The target is a GNAT family N-acetyltransferase from Micrococcales: MGPTDLAVEQGTPDDVTQAVALLDGARRWLHERSIDQWRHAIPAEVVLGDAERGELFVVRDQSGLQAIITVTDHDAETWGTDTAPALYVHRLAVAQASRGRGLGHELLSWASARAADQRKTFVRLDCTDDNHGLRRFYESQGFQHVRDTTVTAPGSTRVLGSSLYQRAVASPDRGPGRHGDERSDARRT

The starting binder is a nanobody: QVQLQESGGGSVQAGGSLRLSCVASGSISGIFLMDWYRQAPGKQRELVAGIFSSGYTIYGDFVKGRFTISRDNAKNTVYLQMDSLKPEDTAVYYCAATARIGPGRYGTYWGHGTQVTVSS

Predicted complex (target, then binder):
Amino acid sequence: MGPTDLAVEQGTPDDVTQAVALLDGARRWLHERSIDQWRHAIPAEVVLGDAERGELFVVRDQSGLQAIITVTDHDAETWGTDTAPALYVHRLAVAQASRGRGLGHELLSWASARAADQRKTFVRLDCTDDNHGLRRFYESQGFQHVRDTTVTAPGSTRVLGSSLYQRAVASPDRGPGRHGDERSDARRT
Amino acid sequence: QVQLQESGGGSVQAGGSLRLSCVASGSISGIFLMDWYRQAPGKQRELVAGIFSSGYTIYGDFVKGRFTISRDNAKNTVYLQMDSLKPEDTAVYYCAATARIGPGRYGTYWGHGTQVTVSS
């Protein structure tokens, strides 16, 4: 089955109930596989905040909400003082019935185009360090591992190991040696 | 509203080369990114290469310098030059475009795909 045209729309507060259900389905799937990503349910107020700030985006079809992604201009909690211009991807989830349709990489392609349109240098994201399937998926999409760190789960006090990834969408700084910086292992742990 | 047409696929021996083309038409002024993806039977679709409106290019890890994406803006055409082809490059190759389609709205459009077959 070939790919179909995809429209990514800005989410609204009306999408929050379905978005939370999508995230909860993804969480249960990970829990069944003993993967620590989203160990606790993501609170509805987190997703409502995403929508109210205009940061939640959705894919809908005739059967309802099929995928979500939150994008932000900053993530100091995860990335600390690394202030390179970036679009930060959070809460990327695909409905179980839609898995295998390629919506995950379509949303990452969408995020890359949006980042370029906003004149960012990178798209950045993270996942729990034990989610090897998602890490492999990001790597297959041209994301490079930057480092591992610890983060506080959304709406929680629990600390998790997180693997940080980025993909360039524009040339980093145009100095003569900047292409060589792509190969720096100083960001690996 | 964006129409994409791929061409240039076919069969080639391992070590050979092919050049794929993707012509964009319709409401193309809002396009920010054009990509090539590929999908082999039973596998997930994966990014091969992309070119942003700025001219910046990206490649999937498996490419390892063998493929080059380029653009001819006068013809609204994106090319994928594939050199040193291997049997594992056998797949349907799809062109995709990501464009603004309205205020706060973005869409991804796909071509129908072109088959590339690399025999050992």

The site spans the target's strand at Leu6 to Glu9, a helix at His105 to Asp117, a helical patch around Gln141, and a strand and loop at Arg167 to Pro172. The binder meets it with its three CDR loops and its framework. Residues are numbered sequentially along each chain.

All structures and effects of sequence changes are computed, not measured. Each mutant carries substitutions in the binder and is compared with the parent sequence, the best design so far.

## Mutant 1: CDR2

Could Tyr56Gly give the binder a tighter hold on the target?

Prediction: No, a looser hold. Tyr56 lies against target Ala168 through Ser171, and the mutant has no reliable pose. Glycine has no side chain, so it probably leaves that stretch uncovered.

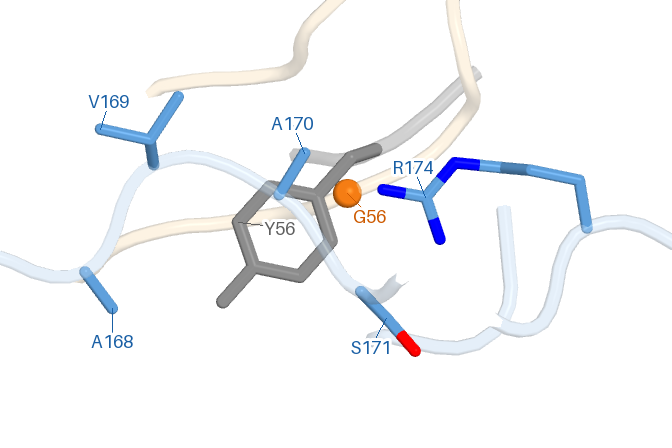
Tyr56Gly near target Ala168 to Ser171, with the old side chain gray, the new residue orange and target residues blue. Each close-up shows one of several predicted models, with close polar atoms joined by dashes; only those that persist from model to model count as bonds in the text.

## Mutant 2: CDR1 and CDR3

How do Phe32Trp and Ile101Tyr look for binding?

Prediction: Poor; binding deteriorates sharply. Phe32 rests on target Ala113 and Asp117, while Ile101 only grazes target Ala7. The larger side chains may not fit, but the mutant's placement is uncertain and either could be responsible.

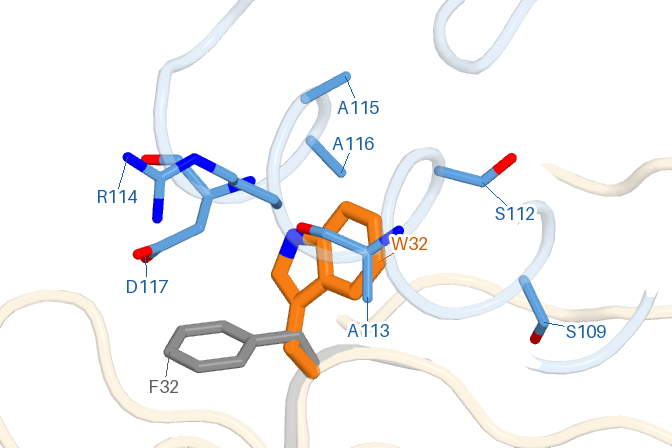
Phe32Trp overlaid on the parent pose, near target Ala113 and Asp117.

## Mutant 3: CDR2

True or false: Phe52Ile makes the nanobody a weaker binder.

Prediction: True, it becomes weaker, with no dependable pose. Phe52 bridges target Ser112, Ala116 and Val169. Isoleucine is also hydrophobic, so the ring's reach and flat shape probably matter.

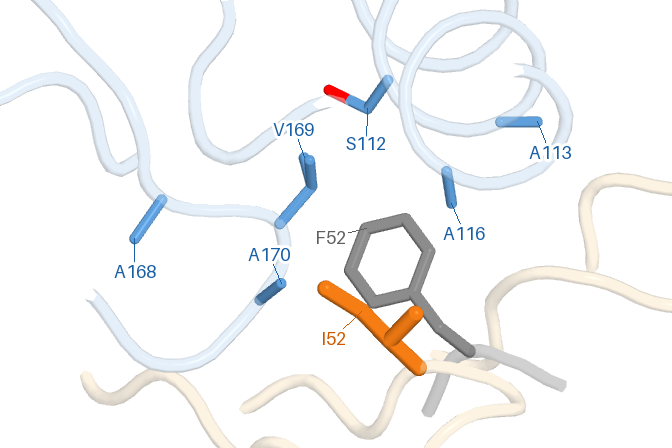
Phe52Ile near target Ser112, Ala116 and Val169.

## Mutant 4: CDR2

True or false: with Ile58Asn, the binder no longer binds as well as the parent sequence.

Prediction: False; it binds better now. Isoleucine leans on target Arg167, whereas asparagine hydrogen-bonds to it and to the Ala168 backbone. Binder Asp35 gains a salt bridge to Arg167 and binder Gln44 a hydrogen bond to target Ser140, though one bond to target Asp5 is lost. The added polar pairing plausibly explains the gain, and Asn58 is carried forward.

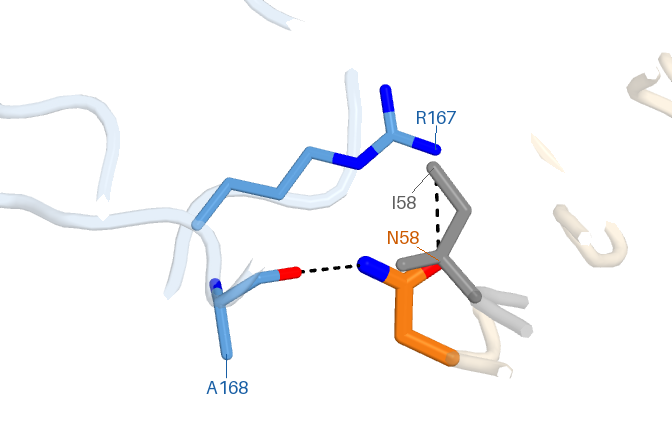
Ile58Asn beside target Arg167 and Ala168.

## Mutant 5: CDR2 and CDR3

Could Tyr56Arg with Tyr106Phe tighten the hold?

Prediction: No, a much looser hold, with no settled pose. Arginine replaces the ring at 56 with a flexible, charged chain. Binder Tyr106 lies on target Trp110 and Arg114 and hydrogen-bonds to Asp117, and phenylalanine lacks its hydroxyl. Either loss could matter.

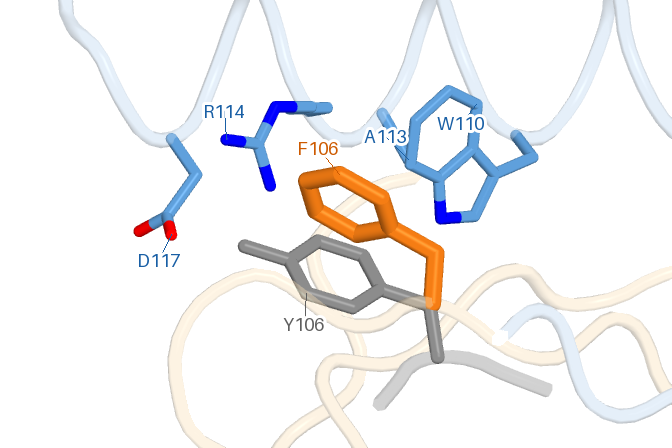
Tyr106Phe overlaid on the parent pose, near target Trp110, Arg114 and Asp117.

## Mutant 6: CDR1 and CDR2

How do Phe32Leu, Phe52Asp and Tyr56His look for binding?

Prediction: Very poor, and the binder cannot be placed with confidence. Three aromatic contacts change at once. Aspartate at 52 is a plausible culprit, putting charge against target Ala116 and Val169, but its effect is not isolated.

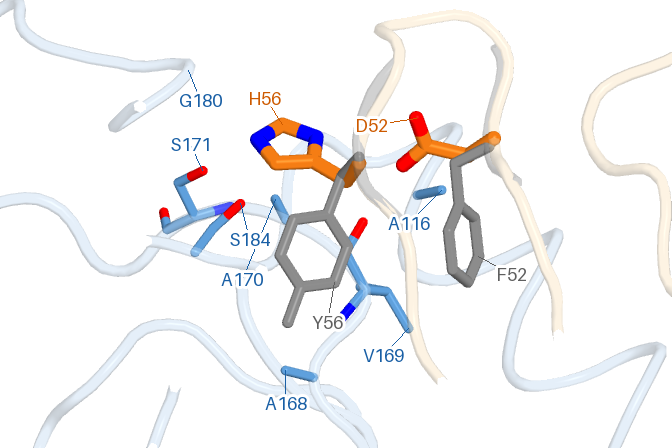
Tyr56His and Phe52Asp overlaid on the parent pose, near target Ala116 and Ala168 to Ser171.

## Mutant 7: all three CDRs

True or false: Asp35Trp, Phe52Gln and Gly107Thr make a weaker binder.

Prediction: True, far weaker, with an uncertain pose. Tryptophan cannot keep Asp35's salt bridge to target Arg167, glutamine removes the ring at 52, and threonine adds bulk where glycine skims target Leu6. Any of these could contribute.

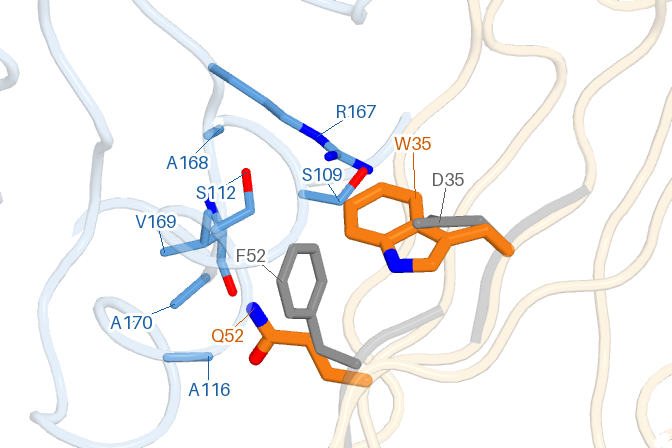
Phe52Gln and Asp35Trp overlaid on the parent pose, near target Ser109, Ala116, Arg167 and Val169.

## Mutant 8: CDR2 and CDR3

True or false: with Tyr56His and Thr108Ile, binding falls short of the parent sequence.

Prediction: False; it binds far better. His56 gives up target Ser171 but still covers Ala168 to Ala170, adding a hydrogen bond to the Ala168 backbone. Ile108 keeps threonine's backbone bond to target Leu6 and its contact with Glu106, and now packs against Leu6 too. Binder Gly104 also pairs with the backbone of target Gln10. A ring nitrogen and extra hydrophobic surface may both help, and both substitutions are carried forward.

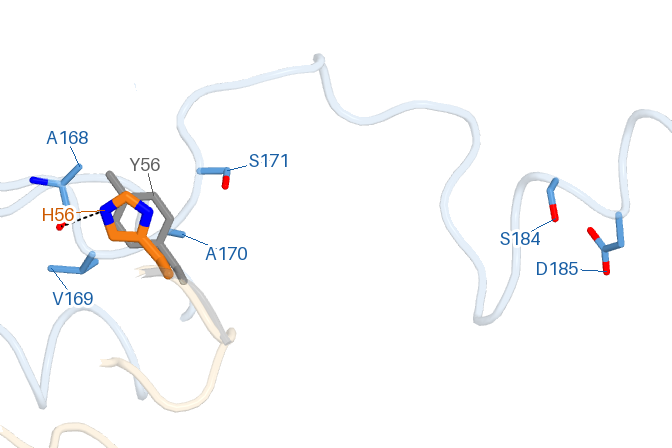
Tyr56His beside target Ala168 to Ser171.

## Mutant 9: CDR1 and CDR3

Could Phe32Leu with Arg100Tyr tighten the hold?

Prediction: No, the hold stays similar. Leucine covers target Ala113 and Asp117 as phenylalanine does, so a ring seems unnecessary. Arg100 only brushes Asp117 in this parent, and tyrosine finds no lasting partner. The parent sequence stays.

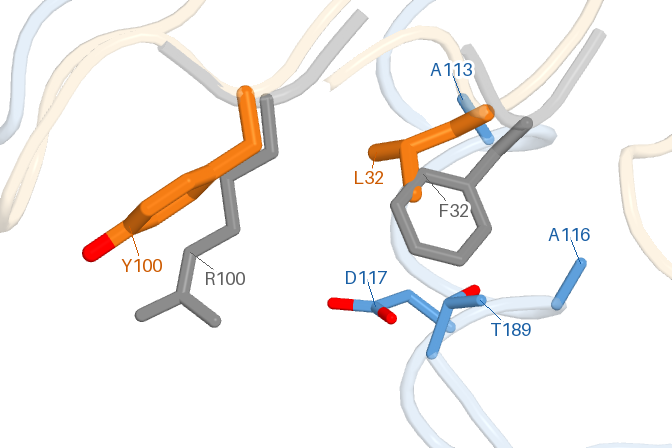
Phe32Leu and Arg100Tyr near target Ala113 and Asp117.

## Mutant 10: CDR3

How do Arg100Phe, Tyr106Arg and Ile108Leu look for binding?

Prediction: Poor; binding drops steeply and no clear pose emerges. Arginine at 106 trades a ring for positive charge near target Arg114, which may repel it. Reshaping the side chain against target Leu6 or changing position 100 could also contribute.

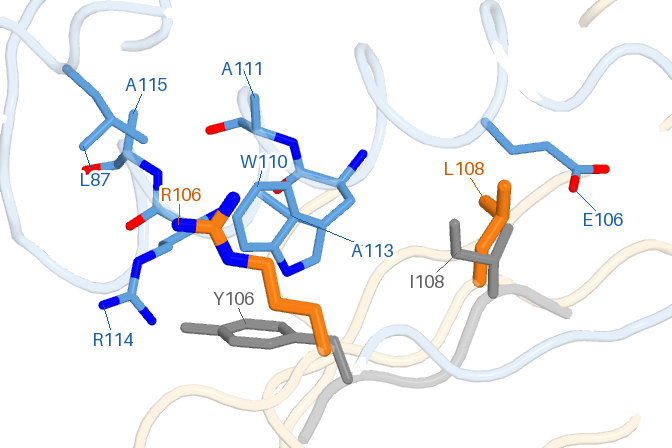
Tyr106Arg and Ile108Leu overlaid on the parent pose, near target Glu106, Trp110 and Arg114.

## Mutant 11: CDR2 and CDR3

True or false: His56Tyr, Ile101Val and Pro103Asp make a weaker binder.

Prediction: True, much weaker. Tyrosine regains target Ser171 but loses the bond to the Ala168 backbone, and binder Tyr106 loses its bond to target Asp117. Positions 101 and 103 have no steady contacts before or after, though removing proline could loosen the loop. The Ala168 bond may matter, but this mutant does not isolate it.

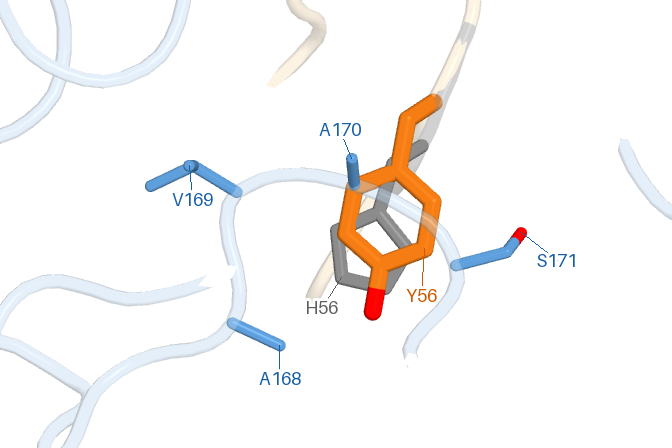
His56Tyr beside target Ala168 to Ser171.

## Mutant 12: CDR1 and CDR2

True or false: with Phe32Met and Ser54Ala, the binder no longer matches the parent sequence.

Prediction: False; it binds about as well. Methionine keeps the contacts with target Ala113 and Asp117, and alanine gives up only a glancing touch on target Val169. Both positions seem to have some freedom, and the parent sequence stays.

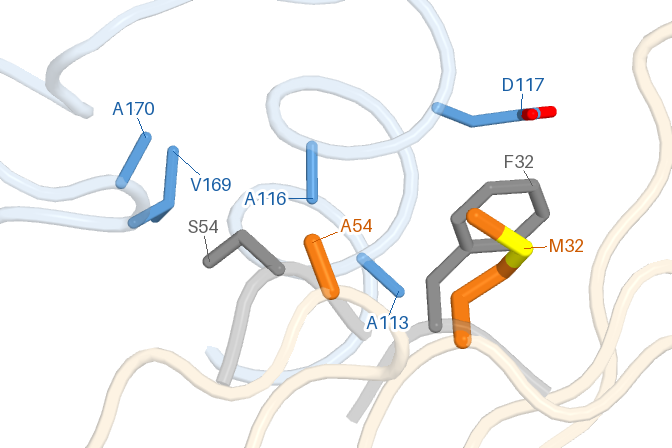
Phe32Met and Ser54Ala near target Ala113, Asp117 and Val169.

## Mutant 13: CDR1 and CDR3

Could Phe32Tyr with Tyr106Asn tighten the hold?

Prediction: No, a far looser hold, without a trustworthy pose. Asparagine is probably too short to cover target Trp110 and Arg114 and reach Asp117. The added hydroxyl at 32 may also be at fault.

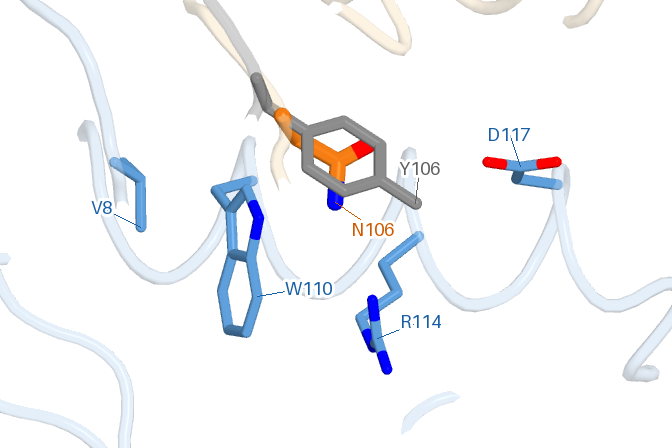
Tyr106Asn overlaid on the parent pose, near target Val8, Trp110, Arg114 and Asp117.

## Mutant 14: CDR1 and CDR2

How do Phe32Ile, His56Trp and Asn58Ile look for binding?

Prediction: Promising; binding improves. Trp56 keeps the Ala168 backbone bond and extends its cover to target Ser171 and Pro172. Ile32 retains the contacts with target Ala113 and Asp117. Ile58 exchanges asparagine's hydrogen bonds for packing on target Arg167, and binder Asp35 switches from Arg167 to target Ser109. The broader ring may outweigh the lost polar contacts, though credit cannot be divided. All three are carried forward.

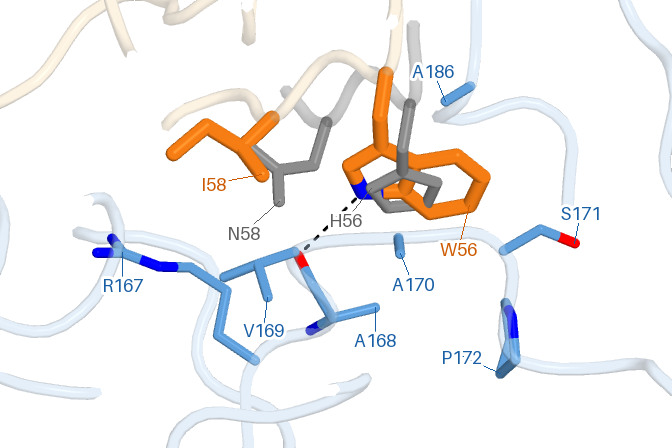
His56Trp and Asn58Ile along target Arg167 to Pro172.

## Mutant 15: CDR1 and CDR3

True or false: Leu33Phe and Tyr109Glu make a weaker binder.

Prediction: True, far weaker. Phe33 adds target Ser112 to leucine's contacts with Ser109 and Ala113, but the pose shifts, and binder Asp35 and Tyr37 lose their bonds to Ser109. Binder Glu109 loses tyrosine's contact with target Asp5. Crowding at the helix and repulsion between the acids are both plausible.

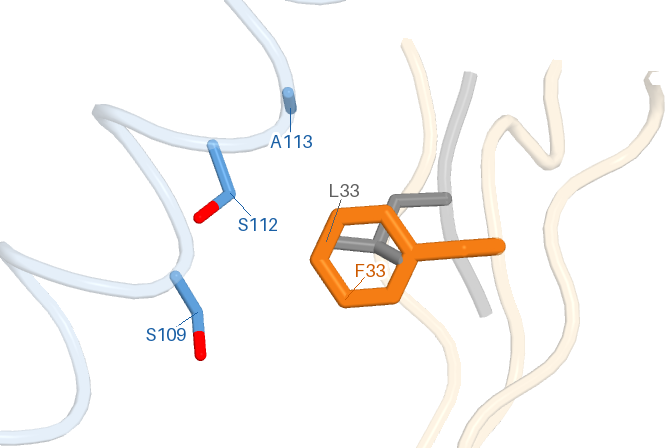
Leu33Phe against target Ser109, Ser112 and Ala113.

## Mutant 16: CDR2

True or false: with Ile58Asp and Tyr59Trp, binding falls below the parent sequence.

Prediction: True, it binds much less well, and the pose is unresolved. Aspartate might have paired with target Arg167, where isoleucine packs, but no benefit appears. Tyr59 barely reaches target Gln141 and Gly142, so the old contacts do not explain a loss this large.

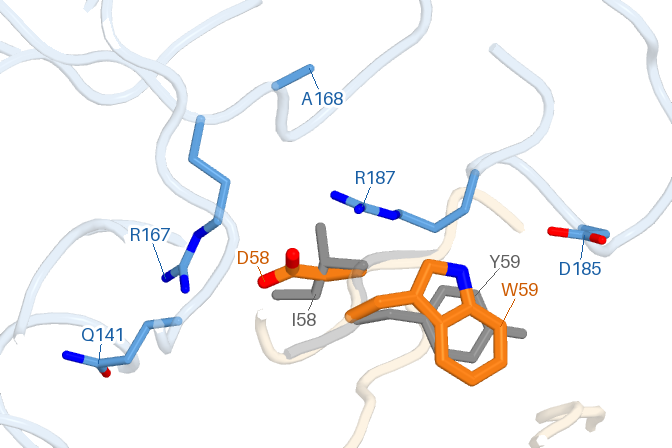
Ile58Asp and Tyr59Trp overlaid on the parent pose, near target Gln141, Arg167 and Ala168.

## Mutant 17: CDR1

Could Asp35Gln tighten the hold?

Prediction: No, the hold stays similar. Glutamine hydrogen-bonds to target Ser109 just as aspartate does, suggesting that charge is dispensable here in this parent. The substitution is not kept.

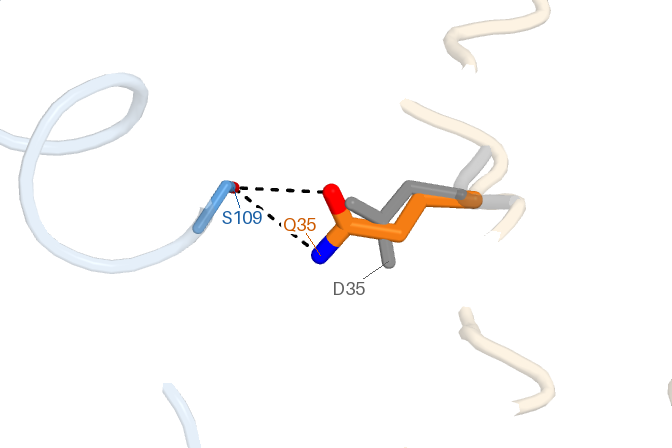
Asp35Gln beside target Ser109.

## Mutant 18: CDR1

How does Leu33Trp look for binding?

Prediction: Poor; binding deteriorates greatly. Tryptophan touches the same target residues, Ser109 and Ala113, and CDR3 gains contacts. However, framework Arg45 loses its bond to the backbone of target Arg101, and framework Asp61 loses target Glu139 and Ser140. As with phenylalanine, the extra bulk may disturb how the binder sits.

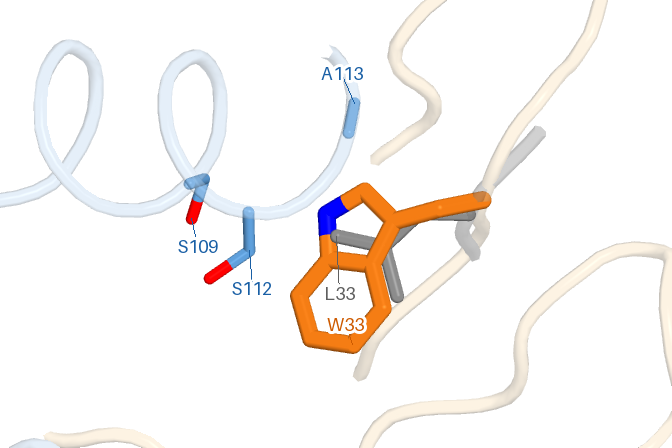
Leu33Trp against target Ser109, Ser112 and Ala113.

## What the target wants

The best design is mutant 14: QVQLQESGGGSVQAGGSLRLSCVASGSISGIILMDWYRQAPGKQRELVAGIFSSGWTIYGDFVKGRFTISRDNAKNTVYLQMDSLKPEDTAVYYCAATARIGPGRYGIYWGHGTQVTVSS

It differs from the start by Phe32Ile, Tyr56Trp and Thr108Ile, and is predicted to bind far better, with a confidently modelled interface.

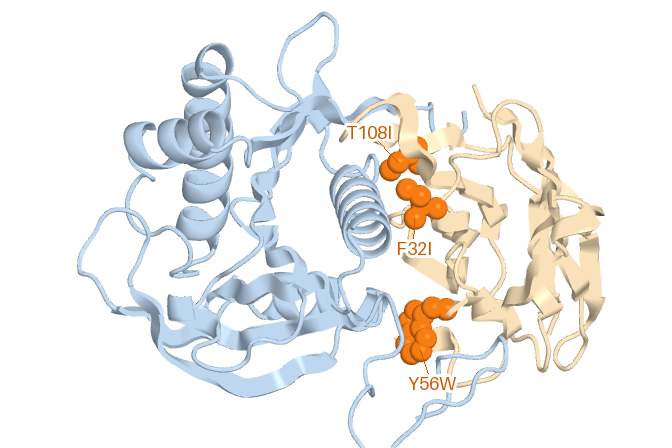
The final complex, with the target pale blue, the binder pale orange and the side chains that differ from the start as orange spheres.

In CDR2, the predictions favor phenylalanine at 52, between target Ala116 and Val169, and a ring at 56 that can hydrogen-bond to the Ala168 backbone, either histidine or tryptophan. Position 58 accepts asparagine or isoleucine beside target Arg167.

Along the target helix, they favor a medium-sized hydrophobic side chain at 32, leucine at 33, and aspartate or glutamine at 35. CDR3 pairs backbone to backbone with target Leu6 and Val8, with binder Ile108 against Leu6 and binder Tyr106 on target Trp110, Arg114 and Asp117. Binder Arg100 and Arg105 form salt bridges to target Asp117 and Glu9, although Arg100 appears replaceable. Framework Tyr37, Arg45, Leu47, Asp61, Tyr94 and Trp110 complete the interface but are untested.

The predictions argue against glycine at 56, bulky rings at 33 and removing the ring at 52. Every mutant that replaces Tyr106 also fares badly, though always alongside other substitutions.